The target was homoarginine-6-hydroxylase 2-ODD-C23.2 from Arabidopsis thaliana.

Target sequence: MVIYHRKVVFTYVRAKRFYHFLNIEMVTDFKSLLPVIDISPLLAKCDDFDMAEDAGVVEVVGKLDRACRDVGFFYVIGHGISDDLINKVKEMTHQFFELPYEEKLKIKITPTAGYRGYQRIGVNFTSGKQDMHEAIDCYREFKQGKHGDIGKVLEGPNQWPGNPQEYKDLMEKYIKLCTDLSRNILRGISLALGGSPYEFEGKMLRDPFWVMRIIGYPGVNQENVIGCGAHTDYGLLTLINQDDDKTALQVKNVDGDWIPAIPIPGSFICNIGDMLTILSNGVYQSTLHKVINNSPKYRVCVAFFYETNFEAEVEPLDIFKEKHPRKETSQVAKRVVYGQHLINKVLTTFANLVENS

Starting minibinder, 114 residues: DELVKYLIEFAEELLKEAEELIKNGDLEEAIKAAEWLLLEVKYLIFLARMLMEQGDLEAARRLLQLATELINLAQEIVDLALKLNPDSEEAKRLLEEVKKLIDRLEQLLEEIKN

Backbone model:
């Protein structure tokens, strides 16, 4: 009994000190490693009207500012989501992807399913052209008619696997926790930009849309197989829950070098997206990243995308234009209609999927 | 000044939206609107504190008076929700938040008088 308790305590203390040491080293050398940020002081105060003045919050906000100005990617620890839940999400996802192909097709992506469901990218048995990942696409559900003709394309429920039976309930719980976590991180980011905590919770942002991609990367016998090509994310913030035993995600730093995002058990990888770049008046830049697979083992990645309101017309927020004025006007789209952009991407992706069948 | 006017107009729109949801009997959406009313109250308090630090006490007072109107409406929604479903954990949580925000508003309004 005593020996078991001491071993558990020793393991916890060692892991915490390792994360702390790694975080200090990452802050010192942004060119080589991603920052590790313990956000527990932020979460402890994020609902308090005096949060901006709390010393712990101020420290986290400073780390968020440096990470977002530099690489735009960081690990999040102290997030309050249990290791058991994070791991069960991945375990049940592994179980679904291990099912026979015909079982996975029962929830296949179709227009009548609102472009929600399972997809296998590439042609079904044609030689040489096979997408190196499979996925389940999920979107926030909304009442019929809420988003007009544009939103009609995505109306309807998500197609959750029936096997494992608990998958839907688990993922809906996980989505709520990720939504809350993302909102709280964005309060820290709002403070980092010099605004109130709530600048990303205004009229066009307070009812966020979300996207979830549940991705399986089959094992490969070759080196440097592209699982996902270089891209930036569209929304505000992405939370990545990935298998802990493989390094496949690569992130482009400010010097143009690709650096690996080495998995840290119990953490999320967090990155900023294109809408945050626009809203911040370009102070924070979304970051190119890709997935390169070198492992014979199957790898799961569950990506949660925190977005704007579906109908949002996204432009730089006035407070950030005032606090961070730019002499050179960005030539990136000055105003973006989020929902239209999403639908265009969904339709293009599906058309390409059909074409390659 | 122009910012204060804009914020007042925005808060009035939010009041109208919440009143319509109550009239239509959509209680789940009305509870969600109450959450958004409380979020706006927190934002107004933050801005009022900034205006107080800058010495613009009249603008701060106007924002706090508006925040008081929003929180009173949110409290009405929460009270109705608890009357219809006394076991609502969402409504119970919102009621506690309302109490905390009322105390904070009263504190700030007293600070302006001094």
């Amino acid at each position: 009994m005593v020996i078991y308790h001491r071993k558990v305590v020793f393991t916890y203390v060692r892991a915490k000190r390792f994360y702390h040491f790694l975080n200090i080293e990452m802050v010192t050398d942004f060119k080589s490693l991603l920052p590790v940020i313990d956000i527990s002081p932020l979460l402890a105060k994020c609902d308090d009207f005096d949060m901006a003045e709390d010393a712990g919050v101020v420290e986290v906000v400073g780390k968020l500012d440096r990470a977002c100005r530099d690489v735009g990617f960081f690990y999040v620890i102290g997030h309050g989501i249990s290791d058991d839940l994070i791991n069960k999400v991945k375990e049940m996802t592994h179980q679904f992807f291990e099912l026979p192909y015909e079982e996975k097709l029962k929830i296949k992506i179709t227009p009548t399913a609102g472009y929600r469901g399972y997809q296998r990218i590439g042609v079904n048995f044609t030689s040489g052209k096979q997408d190196m990942h499979e996925a389940i696409d999920c979107y926030r559900e909304f009442k019929q008619g809420k988003h007009g003709d544009i939103g009609k394309v995505l109306e309807g429920p998500n197609q959750w696997p029936g096997n494992p039976q608990e998958y839907k309930d688990l993922m809906e719980k996980y989505i709520k926790l990720c939504t809350d976590l993302s909102r709280n991180i964005l309060r820290g980011i709002s403070l980092a930009l010099g605004g109130s905590p709530y600048e990303f919770e205004g009229k066009m942002l307070r009812d966020p849309f979300w996207v979830m991609r549940i991705i399986g990367y089959p094992g490969v016998n070759q080196e440097n197989v592209i699982g996902c090509g270089a891209h930036t994310d569209y929304g505000l913030l992405t939370l990545i829950n990935q298998d802990d035993d493989k390094t496949a995600l690569q992130v482009k730093n400010v010097d143009g070098d690709w650096i690996p995002a080495i998995p840290i058990p119990g953490s999320f990888i967090c990155n900023i997206g294109d809408m945050l770049t626009i809203l911040s008046n370009g102070v924070y830049q979304s970051t190119l990243h890709k997935v390169i697979n070198n492992s014979p083992k199957y790898r799961v990645c569950v990506a949660f995308f925190y977005e704007t309101n579906f109908e949002a017309e996204v432009e730089p927020l006035d407070i950030f234009k005032e606090k961070h004025p730019r002499k050179e006007t960005s030539q990136v789209a000055k105003r973006v209609v989020y929902g239209q952009h999403l639908i265009n991407k969904v339709l293009t992706t599906f058309a390409n999927l059909v074409e390659n069948s | 000044d122009e910012l204060v006017k804009y914020l007042i107009e925005f808060a009035e729109e939010l009041l109208k939206e919440a009143e319509e949801l109550i009239k239509n009997g959509d209680l789940e959406e009305a509870i969600k609107a109450a959450e958004w009313l409380l979020l706006e109250v927190k934002y107004l308090i933050f801005l009022a504190r900034m205006l107080m630090e800058q010495g613009d006490l009249e603008a701060a007072r106007r924002l706090l008076q508006l925040a008081t109107e929003l929180i009173n409406l949110a409290q009405e929604i929460v009270d109705l929700a608890l009357k219809l479903n006394p076991d609502s954990e969402e409504a119970k949580r919102l009621l506690e938040e309302v109490k905390k925000l009322i105390d904070r508003l009263e504190q700030l309004l007293e600070e302006i008088k001094n």

Every structure and outcome here reflects how a predictive model saw the interface, and none was measured at the bench.

The first mutant changed the binder from E to R at position 17, in helix 1, and from R to W at position 104, in helix 4. E17 had formed a salt bridge with target R206, while R104 had rested on target F49 and paired with target D50. The mutant was predicted to bind worse, so the starting design remained the parent, the best design so far. No reliable binding pose emerged. Both mutations removed a complementary charge, and either could have been responsible.

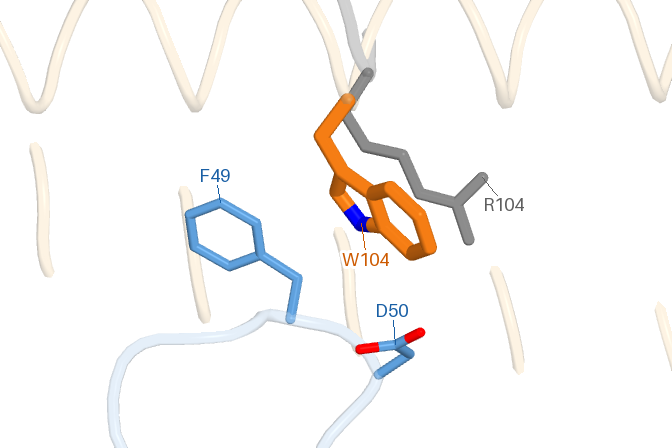
R to W at position 104 near target F49 and D50, with the old side chain gray, the new one orange and target residues blue. The close-ups each come from a single predicted structure, whose polar contacts are dashed; some don't hold up in repeat predictions, and the text doesn't count them.

Next came L to R at position 3 and Y to R at position 6, two helix 1 sites without stable target contacts. Together they were predicted to be slightly beneficial, and the mutant became the parent. R3 now lay against target I319, and R6 formed a salt bridge with target D318. The long, positive side chains probably suited this acidic stretch of the target.

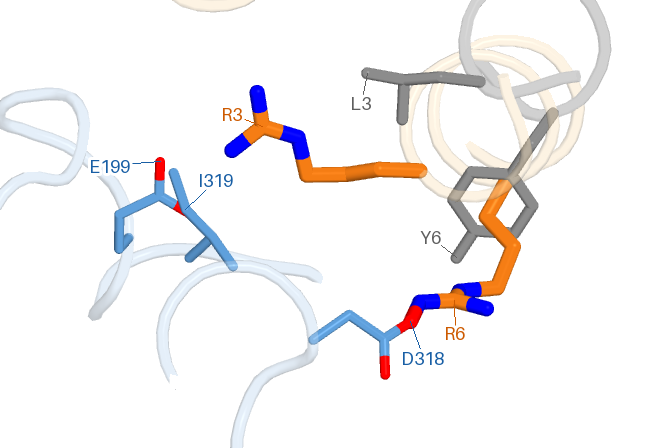
L to R at position 3 and Y to R at position 6, with target E199, D318 and I319.

In helix 2, E to M at position 40 was combined with L to A at position 47. Neither original residue had consistently touched the target. Predicted binding was far worse, and the parent stayed. The binder could not be placed with confidence, and the contacts offered no explanation.

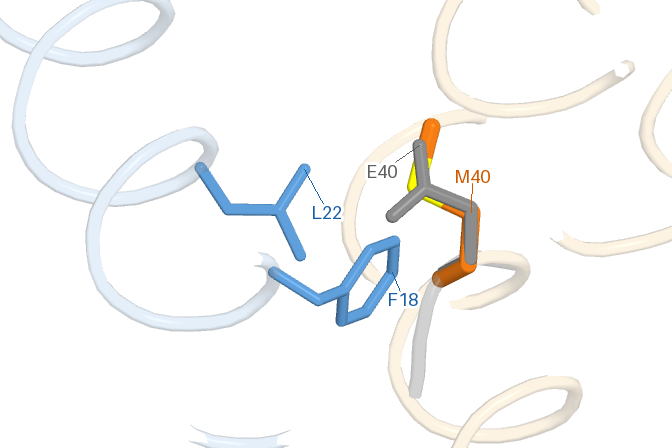
E to M at position 40, with the parent overlaid on the mutant's pose and target F18 and L22 drawn.

L to A at position 47 was tried again, now with F to R at position 10, where the helix 1 phenylalanine had leaned on target K203 and R206. This pair was predicted to be neutral and was not kept. Neither new residue engaged the target. Binder R6 gained a salt bridge with target E322, while E13 lost its bridge to target K203 and R3 left target I319. Since A47 was tolerated here, M40 looked the likelier source of the previous loss.

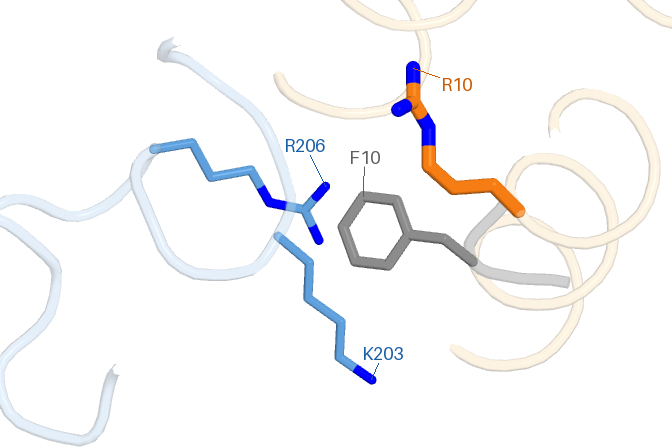
F to R at position 10, with target K203 and R206.

Another mutant carried R to S at position 3 and K to L at position 100. R3 had contacted target I319, and K100, in helix 4, had only grazed target F49. Predicted binding was about the same, leaving the parent in place. S3 made no lasting contact, L100 still grazed F49, and R6 lost its bridge to target D318. New helix 2 contacts with target F49 and G195 may have compensated.

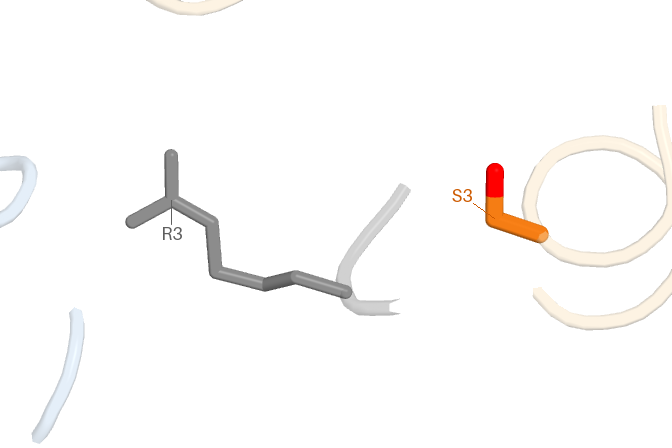
R to S at position 3, with the parent overlaid on the mutant's pose and no target residue near enough to draw.

In helix 1, F to Y at position 10 came with E to L at position 13. F10 had lain against target K203 and R206, and E13 had paired with that same lysine. The mutant was predicted to bind slightly better and became the parent. Y10 kept the ring's packing and added a hydrogen bond to R206, whereas L13 hardly reached K203. The new bond may have outweighed the lost salt bridge, though the mutations were not tested separately.

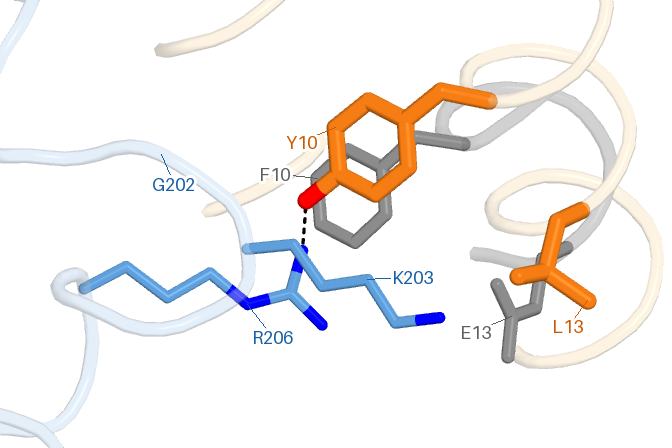
F to Y at position 10 and E to L at position 13, with target G202, K203 and R206.

Three mutations followed: Y to L at position 10, L to E at position 13, and A to L at position 30. They replaced the tyrosine bonded to target R206, the leucine skimming target K203, and a helix 2 alanine with no regular partner. The set was predicted to be neutral and was dropped. L10 touched K203, E13 restored its salt bridge there, and L30 made no stable contact. Binder positions 10 and 17 both let go of R206, so gains and losses plausibly cancelled.

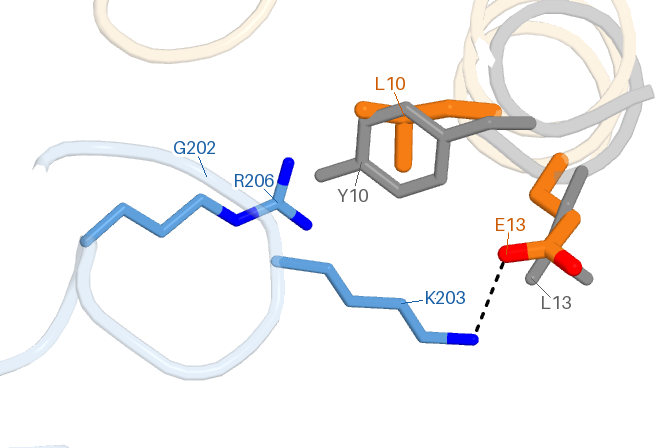
Y to L at position 10 and L to E at position 13, with target G202, K203 and R206.

A related mutant combined Y to W at position 10 with L to E at position 13, again altering the residues facing target K203 and R206. Predicted binding hardly moved, and the parent was retained. W10 packed against K203 and E13 paired with it. Target R206 lost its contacts with binder positions 10 and 17 but picked up binder L14. A larger ring apparently offered no clear advantage.

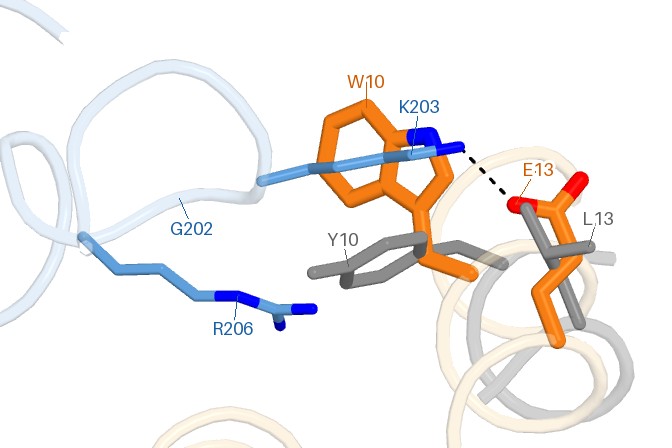
Y to W at position 10 and L to E at position 13, with target G202, K203 and R206.

Helix 1 then received R to L at position 6, Y to L at position 10, and L to W at position 13. In the parent, R6 paired with target D318, Y10 contacted target K203 and R206, and L13 brushed K203. The combination was predicted to be strongly deleterious and was discarded. It yielded no dependable pose. Because L10 had been tolerated before, suspicion fell on losing the R6 salt bridge or adding bulk at position 13.

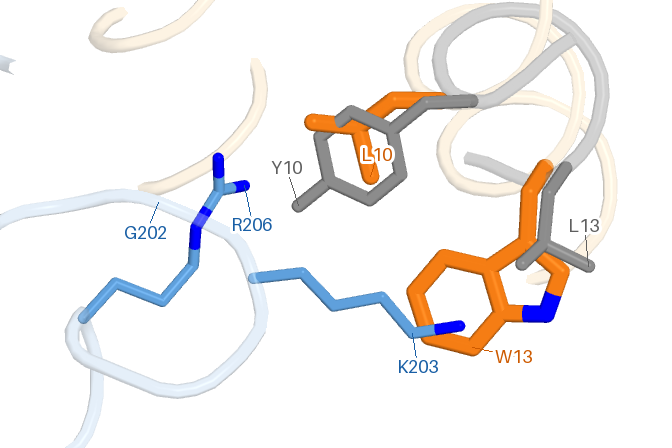
Y to L at position 10 and L to W at position 13, with target G202, K203 and R206.

The next mutant had L to K at position 39, K to I at position 100, and L to V at position 101. L39, in helix 2, had nestled against target Y198 and E201. In helix 4, L101 had packed against target F49, which K100 scarcely reached. This mutant was predicted to bind far worse, and the parent stood. With no trustworthy pose, the cause was uncertain. Putting a charge into a packed site at position 39 seemed a likely cost, although the two beta-branched residues could also have weakened helix 4.

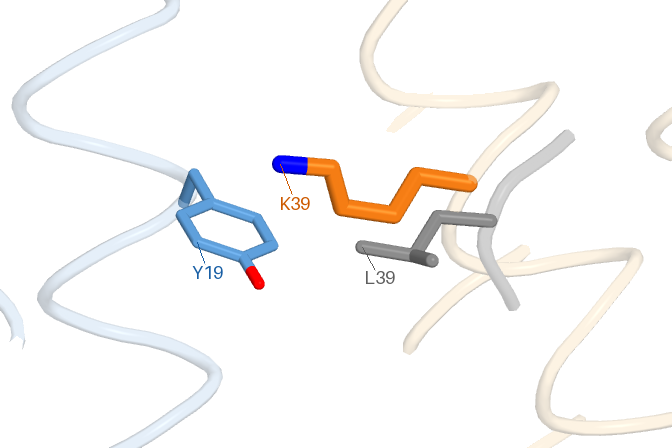
L to K at position 39, with the parent overlaid on the mutant's pose and target Y19 drawn.

Four mutations arrived together: R to A at position 3, Y to A at position 10, L to E at position 13, and L to Y at position 47. R3 had engaged target I319 and E322, Y10 had held target K203 and R206, L13 had skimmed K203, and L47 had lacked a steady partner. The set was predicted to be beneficial and was carried forward. Neither alanine held a contact, but E13 packed and paired with K203. Y47 lay on target S196 and hydrogen bonded to its backbone and to target E199. These gains presumably outweighed the contacts given up.

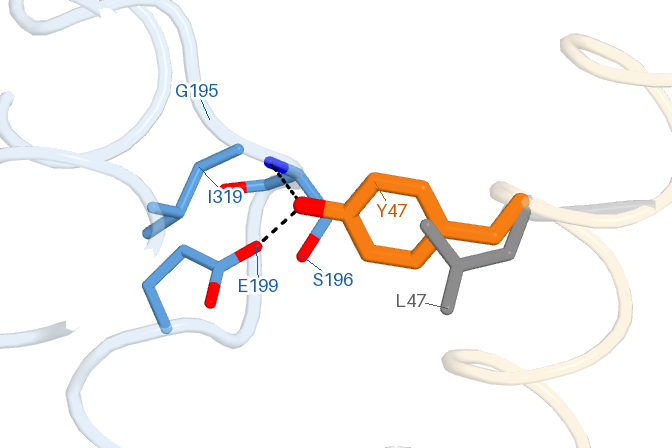
L to Y at position 47, with target G195, S196, E199 and I319.

On this parent, E to Q at position 13 was paired with W to E at position 36. E13 had bridged to target K203, and W36, in helix 2, had covered target R206 and D207. The prediction was for far worse binding, so neither was kept. Q13 lost hold of K203, while binder E36 and E40 both formed salt bridges with R206. Those new charge pairs apparently could not replace the broad tryptophan ring, the E13 bridge, or both.

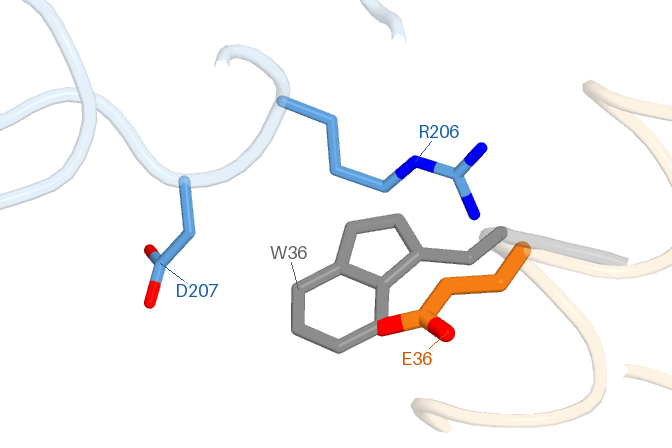
W to E at position 36, with target R206 and D207.

W to E at position 36 also appeared alongside R to K at position 6 and Y to K at position 43. Besides the W36 contacts, this involved R6, paired with target D318 and E322, and Y43 of helix 2, which spanned target S196, Y198 and E199. The mutations were predicted to be deleterious and were set aside. K6 kept only D318, E36 touched only target R206, and K43 lay on Y198 and paired with E199. Salt bridges to target K203 and D50 disappeared. Reduced aromatic packing was a plausible cause, though no single mutation was isolated.

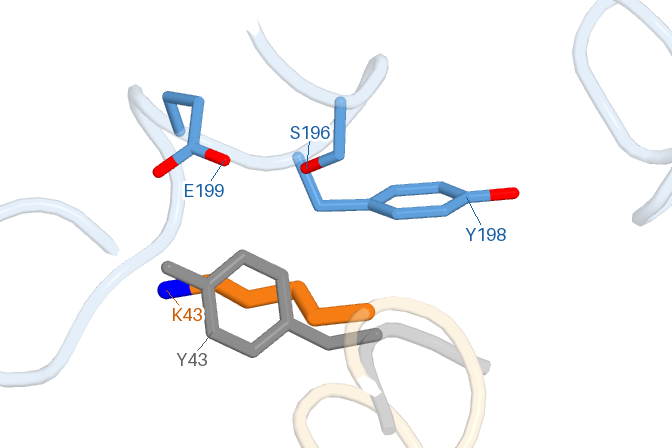
Y to K at position 43, with target S196, Y198 and E199.

Then came A to R at position 3, A to L at position 30, and Y to E at position 47. Neither alanine had a stable target contact, whereas Y47 had hydrogen bonded to target S196 and E199. The mutant was predicted to bind better and took over as parent. R3 regained target I319, L30 had no partner, and E47 sat near the like charge of E199. Elsewhere, binder D26 paired with target K143, and binder W36 and R49 bonded to the backbones of target R206 and F49, respectively. The gain may have come from these contacts and R3, since E47's surroundings did not explain it.

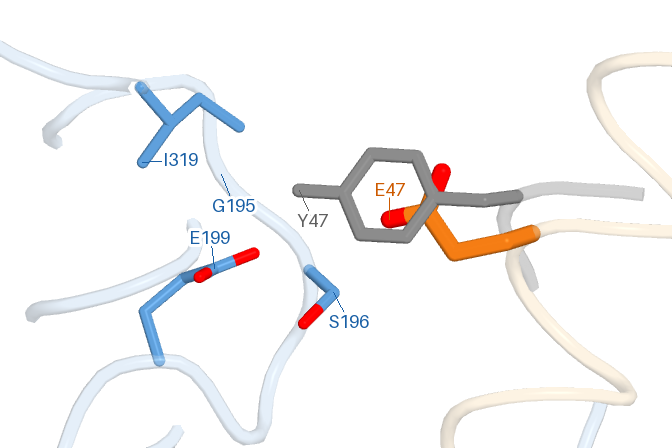
Y to E at position 47, with target G195, S196, E199 and I319.

A single mutation, L to A at position 101, shortened a helix 4 side chain resting on target F49. It was predicted to be slightly beneficial and was kept. A101 still touched F49, and binder K42 now reached that ring too, although a hydrogen bond to its backbone and the bridge from binder E29 to target K143 were lost. The smaller residue may have let F49 settle between helices 2 and 4.

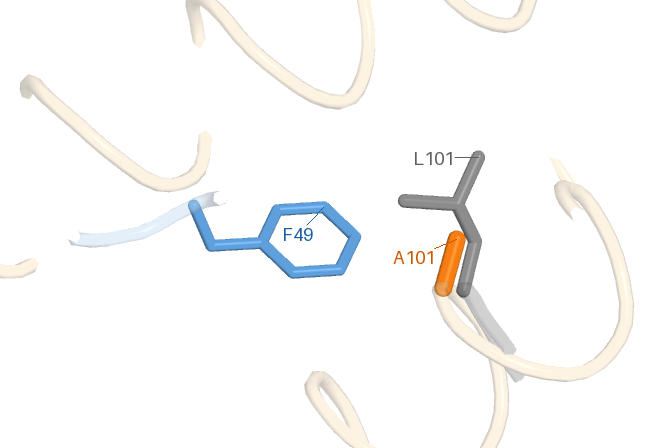
L to A at position 101, with target F49.

A to R at position 10 lengthened a helix 1 residue that had no regular contact with the target. The predicted effect was neutral, and the parent kept its alanine. R10 found no partner either. Binder E29 and K32 gained salt bridges, while R3 left target I319 and R6 lost its bridge to target D318, in what was perhaps an even trade.

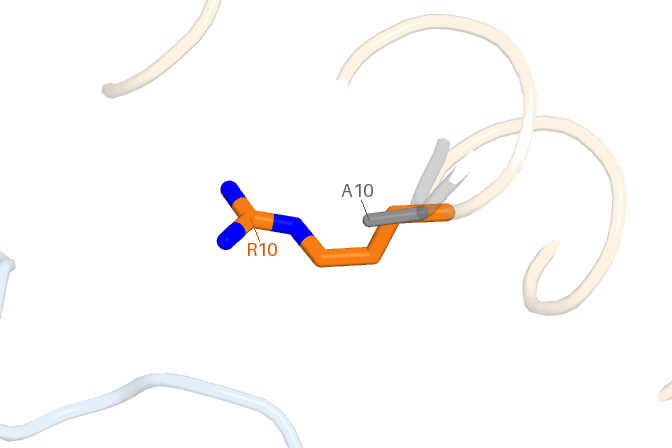
A to R at position 10, with no target residue near enough to draw.

E to Y at position 47 replaced the glutamate lying near target E199. The mutant was predicted to bind about as well as the parent and was not adopted. Y47 packed against target S196 and E199 and hydrogen bonded to the latter. Meanwhile, binder R3 gave up E199 and target I319 for target E322. Positions 3 and 47 may have competed for E199, which would explain why tyrosine added nothing here.

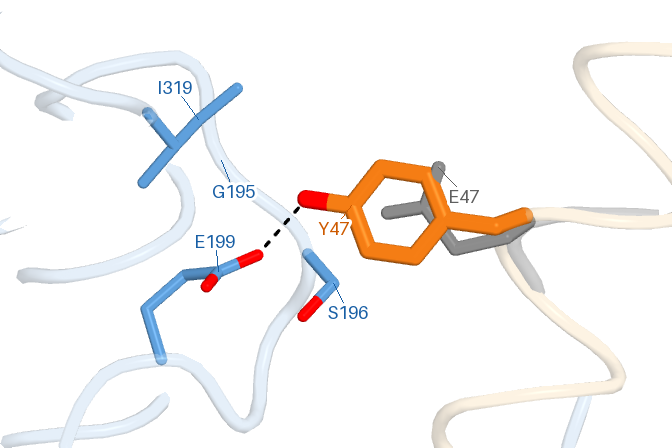
E to Y at position 47, with target G195, S196, E199 and I319.

L to V at position 39 trimmed the helix 2 residue seated on target Y198 and E201. This mutation was predicted to be beneficial and was retained. V39 preserved both contacts, while binder L14 reached target R206 and binder E29 regained target K143. A smaller, still nonpolar side chain probably let the neighboring surfaces fit together more closely.

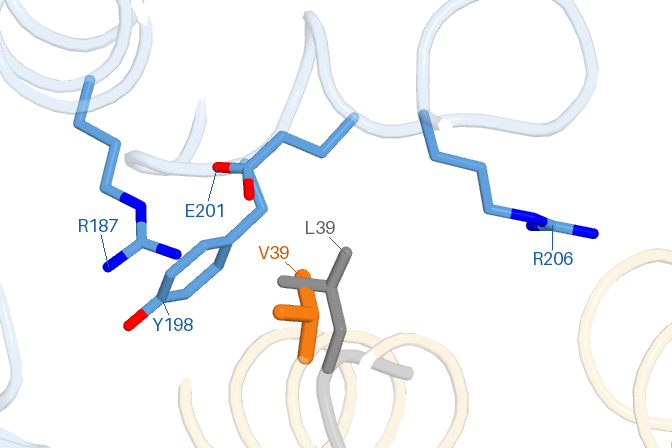
L to V at position 39, with target R187, Y198, E201 and R206.

That mutant was the best design overall, with a confidently modelled interface, and it was predicted to bind far better than the start. It differed from the starting binder in carrying R3, R6, A10, L30, V39, E47 and A101.

Final sequence: DERVKRLIEAAEELLKEAEELIKNGDLEELIKAAEWLLVEVKYLIFEARMLMEQGDLEAARRLLQLATELINLAQEIVDLALKLNPDSEEAKRLLEEVKKAIDRLEQLLEEIKN

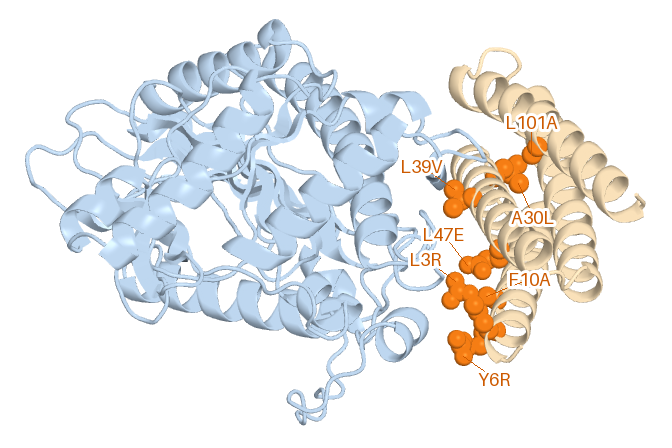
The whole final complex, with the target pale blue, the binder pale orange and side chains that differ from the start as orange spheres.

Taken together, the predictions favored an interface centered on binder helix 2, with aromatic side chains spread over a target loop: W36 on target R206 and D207, Y43 on target S196, Y198 and E199, and F46, which was never varied, on target S196 and P197. The clearest evidence, from single mutations, favored compact nonpolar residues at two packed sites, valine at position 39 against target Y198 and E201 and, more modestly, alanine at position 101 against target F49.

Around that center, the predictions favored complementary charges. Binder R3 and R6 faced target E199 and D318, while binder E13 and E17 met target K203 and R206, and binder D26 and E29 shared target K143. Binder positions 10 and 47 accepted quite different side chains, and extra contacts there did not guarantee a gain.

The predictions argued against charged replacements at binder positions 36, 39 and 43, methionine in place of E40, a more hydrophobic helix 1 lacking R6, and reversing the charge at position 17 while removing R104. Each of those warnings came from mutations made in combination, so the individual costs remained uncertain.